Mutating a minibinder against an M15 family metallopeptidase

The target is an M15 family metallopeptidase from Gammaproteobacteria.

Target sequence: MQRLTPETAAKWAEMVDAAAADGVTLLIVSGFRGIDYQARLIRKKINAGQTVSEILQVNAAPGFSEHHTGRAVDIATPGSRPLTEEFEDSDAFRWLRRNAARYGFSMSYPRENPYGFIYEPWHWARQG

Starting binder sequence: QERRGRRFTPEQRKVARELLKEILRLLERFEDGKDDEREEIAKEFRRRREIAEKIFGPKNFNAVFRFIAQ

Folding the sequences together gives this model.
């Protein structure tokens, strides 16, 4: 079971119900991640022989993940490969673009953002 | 052709590299430490995130090492 702050969990549940009413299934791949969990993950990869450079291309350093807040979710939907840009082509993504703001969620790293971050269509978070 | 909005200044890159060295040091202490040391080390990771957020902004701090590691 993925953990979220109480307010984020409530809004996520409301959003899931609204999406389901529109025929769209939203699933959580990842919610809250502890700093200790992230540190263990990074150390395990280093001990297995990956360089820090390779690891930090796809993993946040401990303390640096928006998932530490409990307000971020990695979202999937049936029929779409999780944690890939394929999610952009799903009905779930289109639904989220139209509706997620009503529940306080926004995409943290949209395509061609002015900060030059990598595009992550699956990663949505509440800011409050 | 340069991509605007993805460049850190030389000063920002220097700070990011210093933060990375500190993160790596904390990771070594975390693996070697006992449970109560790990809790204190987690607080140190959080302090480094707070520094990065102030320097790089609330949206940039998550990816600061991805750009340096490239």
């Amino acid at each position: 079971m993925q953990r979220l702050t109480p307010e984020t969990a409530a809004k996520w549940a409301e959003m899931v119900d609204a999406a389901a009413a529109d025929g769209v299934t939203l699933l959580i791949v990842s919610g809250f991640r502890g700093i200790d969990y992230q540190a263990r993950l990074i150390r395990k990869k280093i001990n297995a022989g990956q360089t820090v450079s390779e690891i930090l291309q796809v993993n946040a350093a401990p303390g640096f993940s928006e998932h530490h807040t409990g307000r971020a979710v990695d979202i999937a939907t049936p029929g779409s490969r999780p944690l890939t840009e394929e999610f952009e082509d799903s009905d779930a993504f289109r639904w989220l673009r139209r509706n997620a703001a009503r529940y306080g969620f926004s995409m943290s790293y949209p395509r061609e953002n002015p900060y030059g971050f990598i595009y992550e269509p699956w990663h949505w978070a509440r800011q409050g | 052709q340069e991509r605007r909005g993805r460049r850190f200044t030389p000063e920002q890159r220097k700070v990011a590299r210093e933060l990375l060295k500190e993160i790596l040091r904390l990771l070594e202490r975390f693996e070697d430490g006992k449970d109560d040391e790990r809790e204190e080390i987690a607080k140190e990771f959080r302090r480094r995130r707070e520094i990065a957020e102030k320097i790089f902004g609330p949206k940039n701090f998550n990816a600061v090492f991805r750009f340096i590691a490239q």

All structures and effects on binding described here are computed predictions, and none has been measured.

Q: Binder Ala42, in helix 2, rests against target Ile35. In plain terms, does A42V help or harm binding?

A: It is predicted to help, and this variant becomes the working design. Val42 keeps Ile35 and also reaches target Asp36, so its extra methyl groups probably fill space beside the target helix.

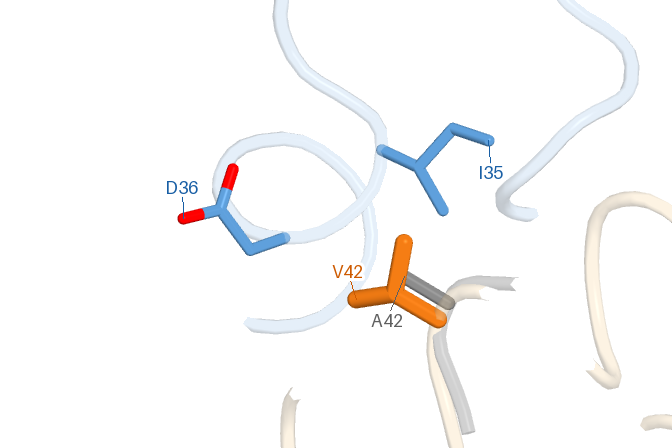
A42V is shown beside target Ile35 and Asp36, with the old side chain gray, the new one orange and target residues blue. Dashes in these pictures mark polar contacts in a single prediction; the text follows the consensus of the predictions, so the two can differ.

Q: In the binder's loops, Arg6 makes a backbone hydrogen bond with target Pro114, and Phe30 lies against target Asp36, Ala39 and Arg40. Is R6V/F30Y expected to enhance or reduce affinity?

A: It is expected to reduce it. Val6 only grazes Pro114, while Tyr30 trades packing on Asp36 for a hydrogen bond to its backbone. Either change could be responsible, and neither is kept.

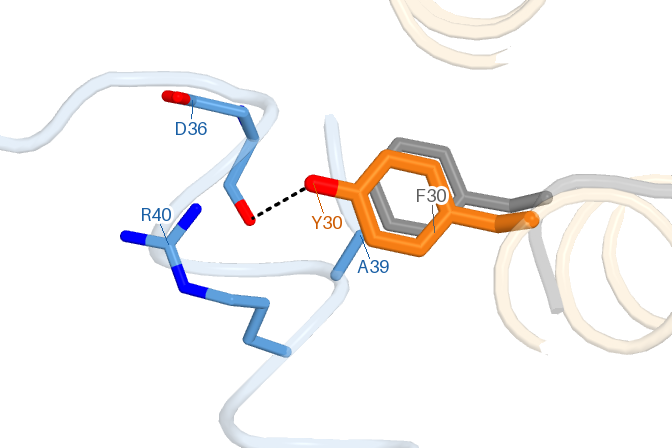
F30Y is shown with target Asp36, Ala39 and Arg40.

Q: Binder Arg48 in helix 2 contacts target Phe64, and loop residue Phe67 contacts target Gly116. Should I worry that R48W/F67Y might wreck binding?

A: Binding is predicted to worsen, so yes, there is cause for concern. Trp48 hardly reaches Phe64, Tyr67 has no stable contact, and binder Asn60 leaves target Tyr115. The larger side chains seem to fit less closely.

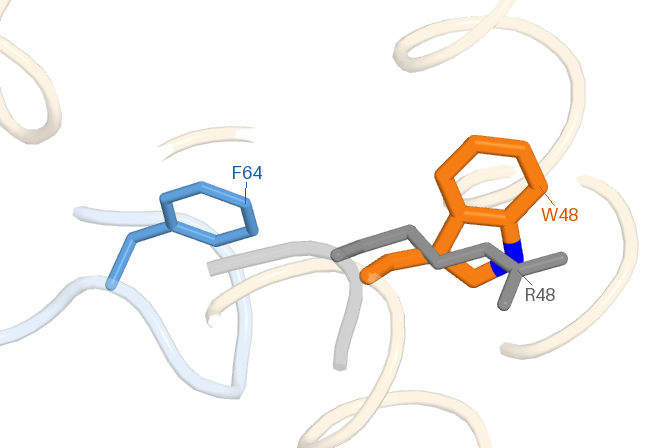
R48W appears beside target Phe64.

Q: Binder Glu50 in helix 2 has no lasting target contact, while loop residue Phe65 nestles against target Leu56, Ala61 and Phe64. Does E50K/F65P help or harm?

A: It harms predicted binding. Lys50 stays uninvolved, Pro65 loses Leu56, and several other contacts rearrange. Proline probably covers this hydrophobic patch less well and may constrain the loop.

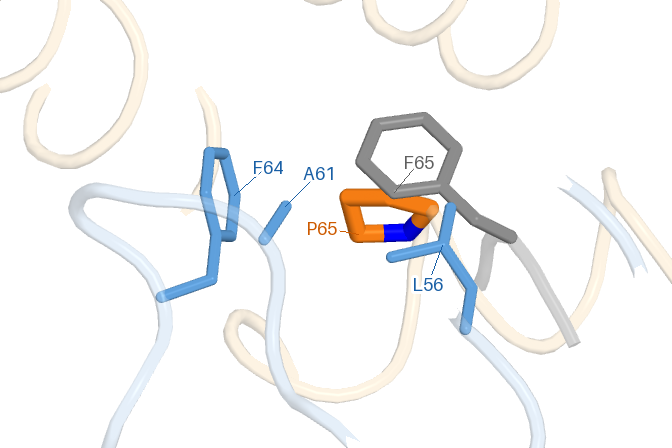
F65P is drawn with target Leu56, Ala61 and Phe64.

Q: Binder Glu2, in the opening loop, has no regular partner, and Glu28 in helix 1 just brushes target Arg43. Should we expect E2R/E28K to raise or lower affinity?

A: We should expect it to lower affinity. Neither new residue holds a target contact, so contacts explain little. Added positive charge near Arg43 may be unfavorable.

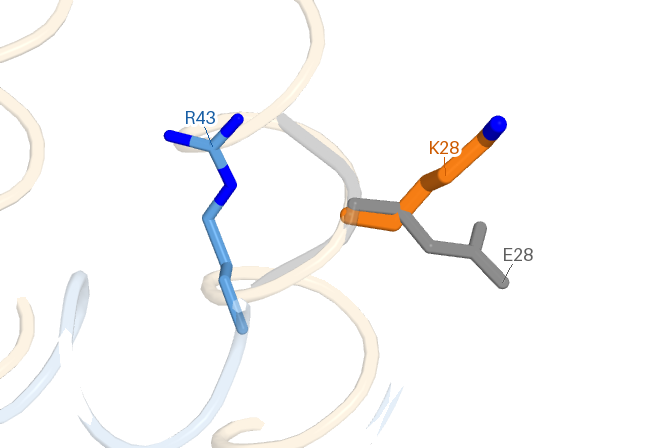
E28K is shown with target Arg43.

Q: In the binder's loops, Glu31 forms a salt bridge with target Arg43 and a hydrogen bond with Asn47. Binder Phe61 touches target Phe64, and binder Asn62 hydrogen-bonds to target Tyr109 and touches Phe117. Is there reason to fear E31D/F61A/N62Q?

A: No, predicted binding is about the same, and the working design stays. Asp31 keeps the salt bridge and Gln62 the Tyr109 bond, which may be enough. Their Asn47 and Phe117 contacts disappear, and Ala61 scarcely meets Phe64.

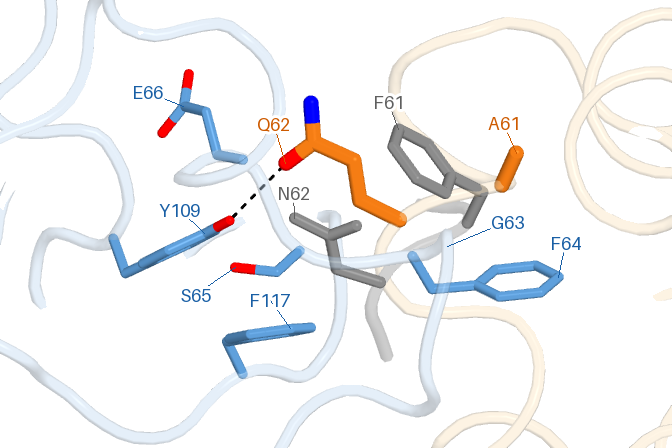
N62Q and F61A appear with target residues including Phe64, Tyr109 and Phe117.

Q: Binder loop residue Phe61 leans on target Phe64. Put plainly, does F61Y alone help or harm?

A: Neither, really, according to the prediction, so it is not adopted. Tyr61 preserves the contact, and binder Asn62 now touches Phe64 too. The hydroxyl apparently adds little.

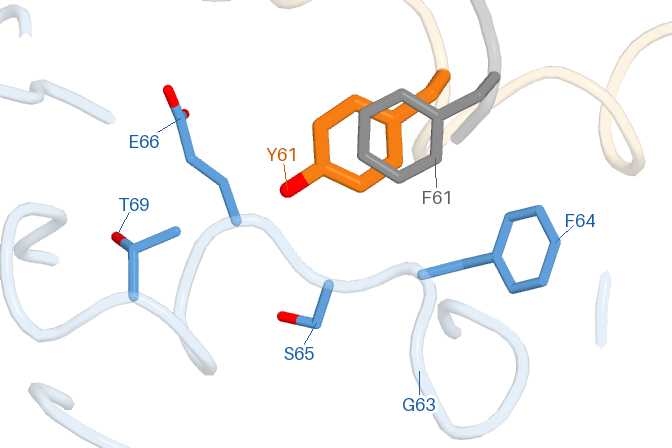
F61Y is drawn with target Phe64 and its neighbors.

Q: Binder Arg46 in helix 2 touches target Ile35. Binder loop residue Arg66 packs against target Gln57, hydrogen-bonds to its backbone and forms a salt bridge with Glu120. Is R46Y/R66V expected to be affinity-enhancing or affinity-reducing?

A: It is expected to be reducing. Tyr46 retains Ile35, and Val66 touches target Leu56, Gln57 and Gly116, but the binder shifts position. Losing the polar links of Arg66 may remove an anchor.

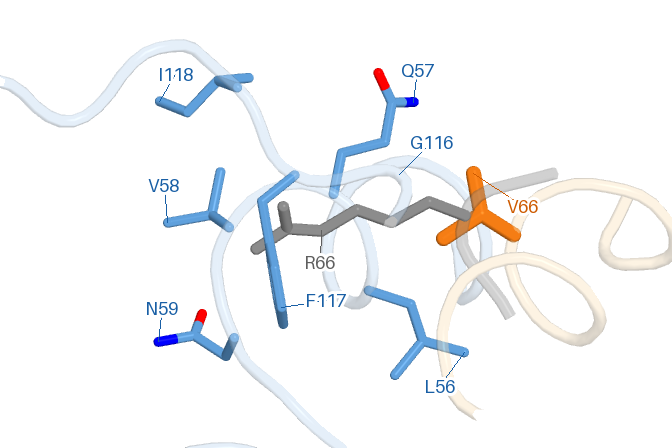
R66V is shown among target residues including Leu56, Gln57 and Gly116.

Q: Binder Ile23 in helix 1 meets target Phe64, and loop residue Asn60 meets target Tyr115. I'm worried I23F/N60W might spoil binding. Should I be?

A: Yes, binding is predicted to worsen greatly. Phe23 moves onto target Ala61 and Pro62, and Trp60 adds target Pro114. Meanwhile binder Leu27 loses Pro62 and binder Phe45 loses target Ala39, suggesting that the added bulk displaces existing packing.

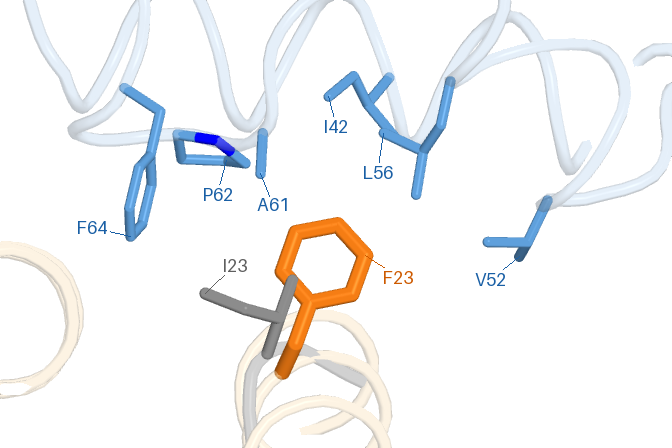
I23F appears with target residues including Ala61, Pro62 and Phe64.

Q: Binder Phe45 in helix 2 sits against target Ile35, Ala39 and Pro62, while loop residue Arg66 holds target Gln57 and Glu120. Does F45Y/R66Y help or harm?

A: It harms modelled binding severely. Tyr45 loses Ala39, Tyr66 merely rests on Gln57, and binder Glu31 parts from target Arg43. A hydroxyl may suit the nonpolar patch poorly, though the lost arginine bonds could matter as much.

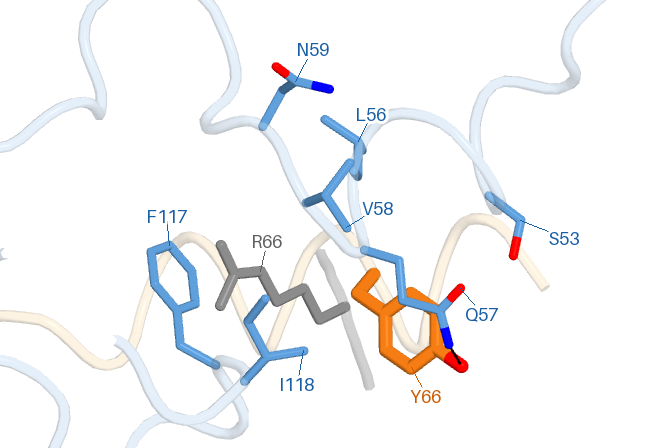
R66Y is drawn with target Gln57 and nearby residues.

Q: In binder helix 1, Leu24 touches target Val52 and Glu28 skims target Arg43. Binder loop residue Phe65 covers target Leu56, Ala61 and Phe64. Is L24Y/E28Q/F65W expected to strengthen or weaken binding?

A: It is expected to weaken it. The new residues keep the same partners, but contacts elsewhere with target Ala39, Tyr109 and Tyr115 are lost. The larger rings may nudge the binder out of its close fit.

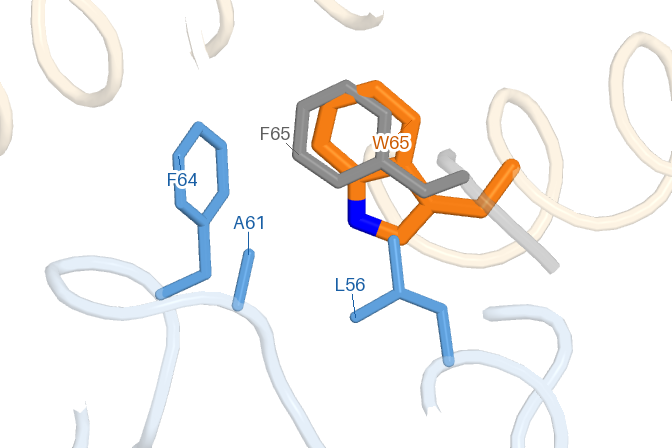
F65W is shown against target Leu56, Ala61 and Phe64.

Q: Binder loop residue Phe61 touches target Phe64, and its neighbor Asn62 hydrogen-bonds to target Tyr109 and touches Phe117. Should I worry about F61L/N62V?

A: No, it is predicted to enhance binding, and both mutations join A42V in the working design. Leu61 keeps Phe64, while Val62 packs against target Tyr109, Tyr115 and Phe117. Binder Arg66 gains a hydrogen bond to the backbone of target Gly116, although some packing elsewhere is lost. The aromatic cluster plausibly welcomes a nonpolar partner, but the two mutations' contributions cannot be separated.

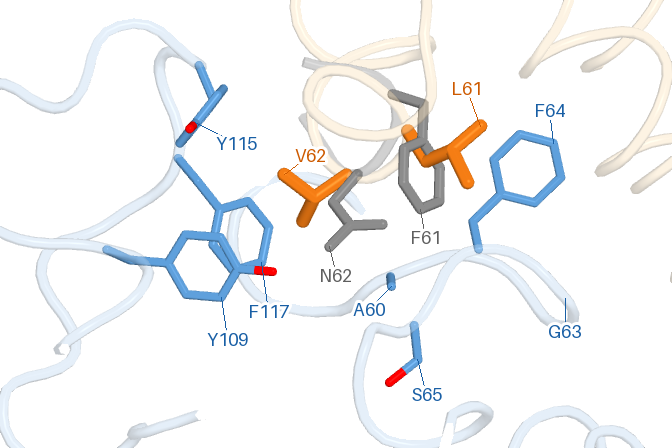
N62V and F61L appear with target residues including Phe64, Tyr109, Tyr115 and Phe117.

Q: Binder loop residue Glu31 pairs with target Arg43 and Asn47, helix 2's Phe45 covers target Ile35, Ala39 and Pro62, and loop residue Arg66 bonds to the target backbone at Gln57 and Gly116. Plainly, does E31K/F45W/R66D help or harm?

A: It does great harm to predicted binding. Lys31 puts a positive charge beside Arg43, and Asp66 retains only a glancing contact with target Leu56. Those changes probably outweigh the hydrogen bond that Trp45 adds to the Pro62 backbone.

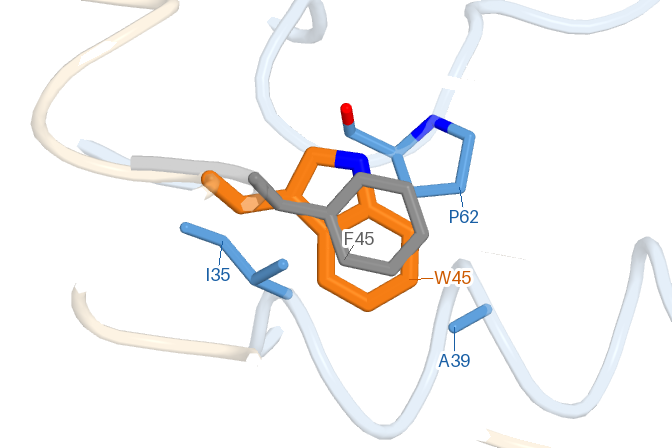
F45W is drawn with target Ile35, Ala39 and Pro62.

Q: In the binder's loops, Glu31 engages target Arg43 and Asn47, and Leu61 rests on target Phe64. Is E31D/L61A expected to enhance or reduce affinity?

A: A reduction is expected. Asp31 keeps Arg43 but loses Asn47, Ala61 hardly reaches Phe64, and binder Val62 slips off target Tyr109. Asp31 and Ala61 are tolerated alongside Gln62, so the cost here may come from undoing the packing shared by Leu61 and Val62.

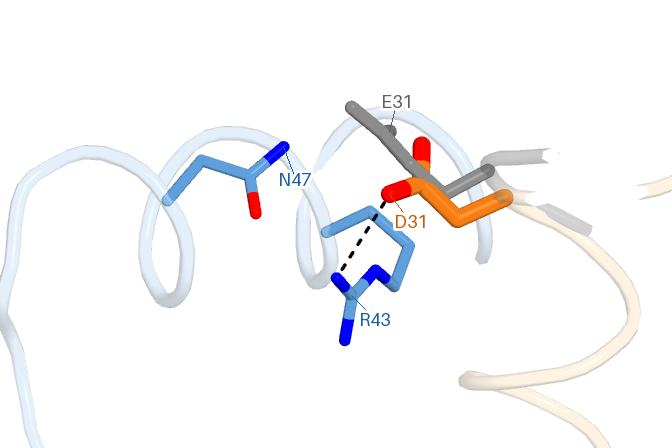
E31D is shown with target Arg43 and Asn47.

Q: Binder Leu27 in helix 1 lies against target Ala39, Ile42 and Arg43. Should I be concerned that L27Y might wreck binding?

A: Yes, predicted binding is much worse. Tyr27 hydrogen-bonds to the Arg43 backbone but loses Ile42, and other binder contacts with target Asn47 and Ala39 disappear. Accommodating the hydroxyl may pull the ring away from its hydrophobic seat.

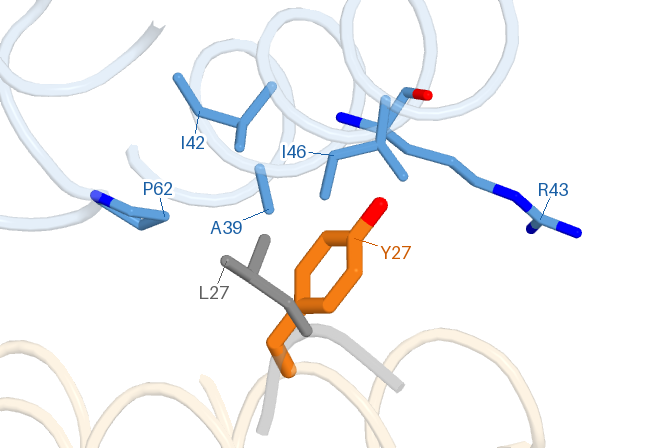
L27Y appears with target residues including Ala39, Ile42 and Arg43.

Q: Binder Arg3, in the opening loop, has no persistent contact, while loop residue Glu31 holds target Arg43 and Asn47. Does R3I/E31D help or harm?

A: Neither, really, in the computed result, so the working design is unchanged. Ile3 reaches target Gly116, and the shorter Asp31 keeps its salt bridge without Asn47. These effects may be small or may cancel.

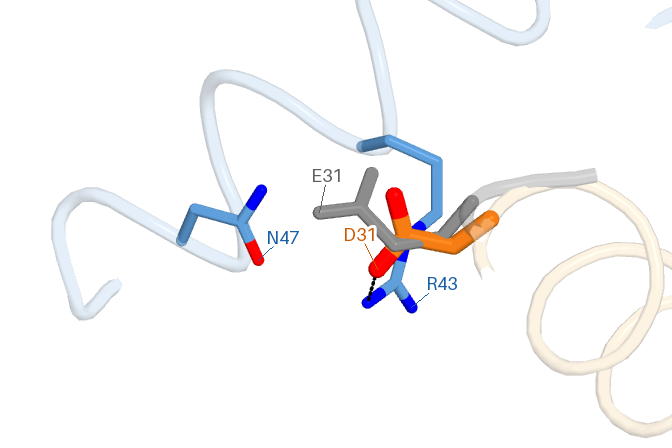
E31D is drawn beside target Arg43 and Asn47.

Q: Among the binder's loop residues, Arg3 lacks a stable partner and Lys59 lies on target Tyr115. Is R3L/K59W expected to raise or lower affinity?

A: It is expected to lower it. Leu3 finds no partner, while Trp59 touches both Tyr115 and target Tyr109. The contacts do not explain the decline.

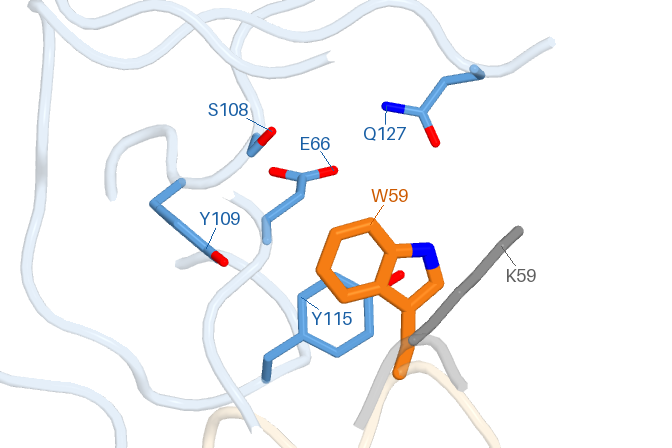
K59W is shown among target residues including Tyr109 and Tyr115.

Q: Binder Gln1, at the chain's tip, has no steady partner. Leu27 in helix 1 touches target Ala39, Ile42 and Arg43, and Arg48 in helix 2 now only grazes target Phe64. Should Q1S/L27F/R48L worry me?

A: No, binding is predicted to improve, and all three mutations enter the working design. Phe27 packs against target Ala39, Ile42, Ile46 and Pro62, while Ser1 stays free and Leu48 remains marginal. Binder Phe30 and Phe65 gain backbone hydrogen bonds to target Arg43 and Gln57, respectively, though binder Glu31 loses its salt bridge and hydrogen bond. Broader hydrophobic packing by Phe27 is a plausible reason, but no variant isolates it.

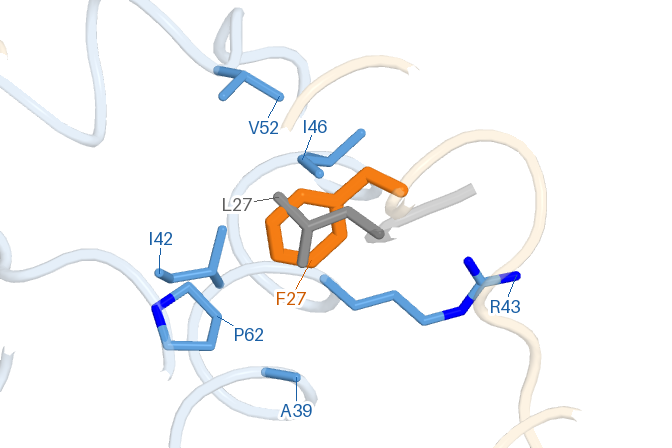
L27F appears with target residues including Ala39, Ile42, Ile46 and Pro62.

Q: In the binder's loops, Arg4 brushes target Glu112 and Leu61 contacts target Phe64. Simply put, does R4Y/L61I help or harm?

A: It is predicted to harm binding and is not kept. Tyr4 settles on target Gly116 and Ile61 still meets Phe64, so the contacts offer no clear cause.

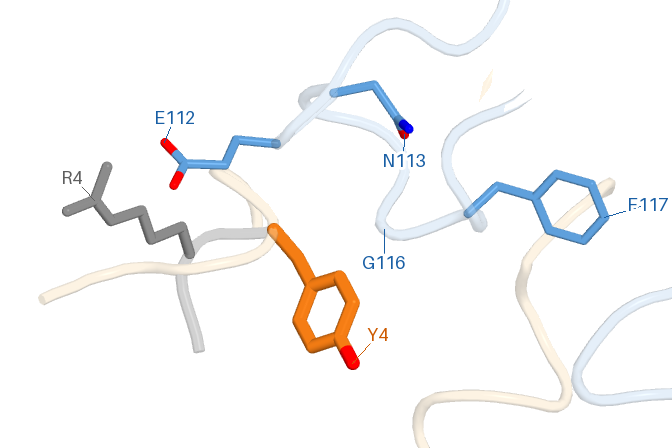
R4Y is drawn with target Glu112, Asn113, Gly116 and Phe117.

The best design overall carries Q1S/L27F/A42V/R48L/F61L/N62V. It is predicted to bind far better than the starting design, and its interface is modelled with confidence.

Final binder sequence: SERRGRRFTPEQRKVARELLKEILRLFERFEDGKDDEREEIVKEFRRLREIAEKIFGPKNLVAVFRFIAQ

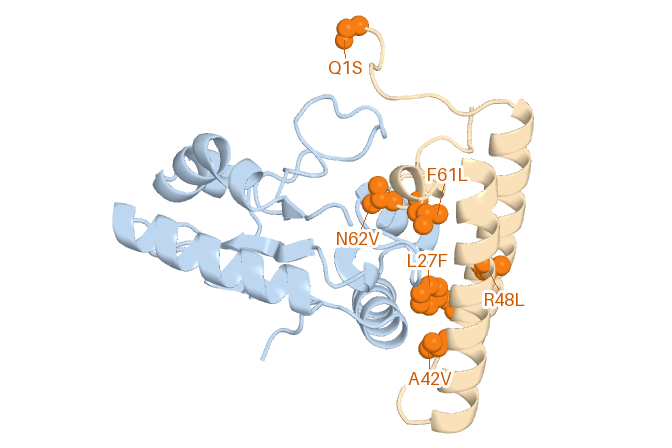
The whole final complex shows the target in pale blue, the binder in pale orange and the mutated side chains as orange spheres.

What does this target want from a binder? The predictions favor well-fitted nonpolar side chains along the target helix from Ile35 to Ile46 and on nearby Pro62. The binder supplies valine at 42, the only improvement traced to a single mutation, and phenylalanine at 27, 30 and 45. Every variant with tyrosine at one of those three positions fares worse, even when it adds a hydrogen bond.

Around the target's loops, the predictions favor binder Leu61 and Phe65 against target Phe64, binder Val62 against target Tyr109 and Phe117, and binder Phe67 on target Gly116. They also favor keeping binder Arg66, whose long side chain donates hydrogen bonds to the target backbone. Each variant replacing it loses predicted affinity, although each carries other mutations too.

The predictions argue against new positive charge near target Arg43, even though the best design manages without a salt bridge there. Judging from combined mutations, they also discourage proline at binder position 65, alanine at 61 beside Val62, and large aromatic replacements at 23, 24, 48, 59, 60 or 65. An added contact is best judged alongside what it displaces elsewhere.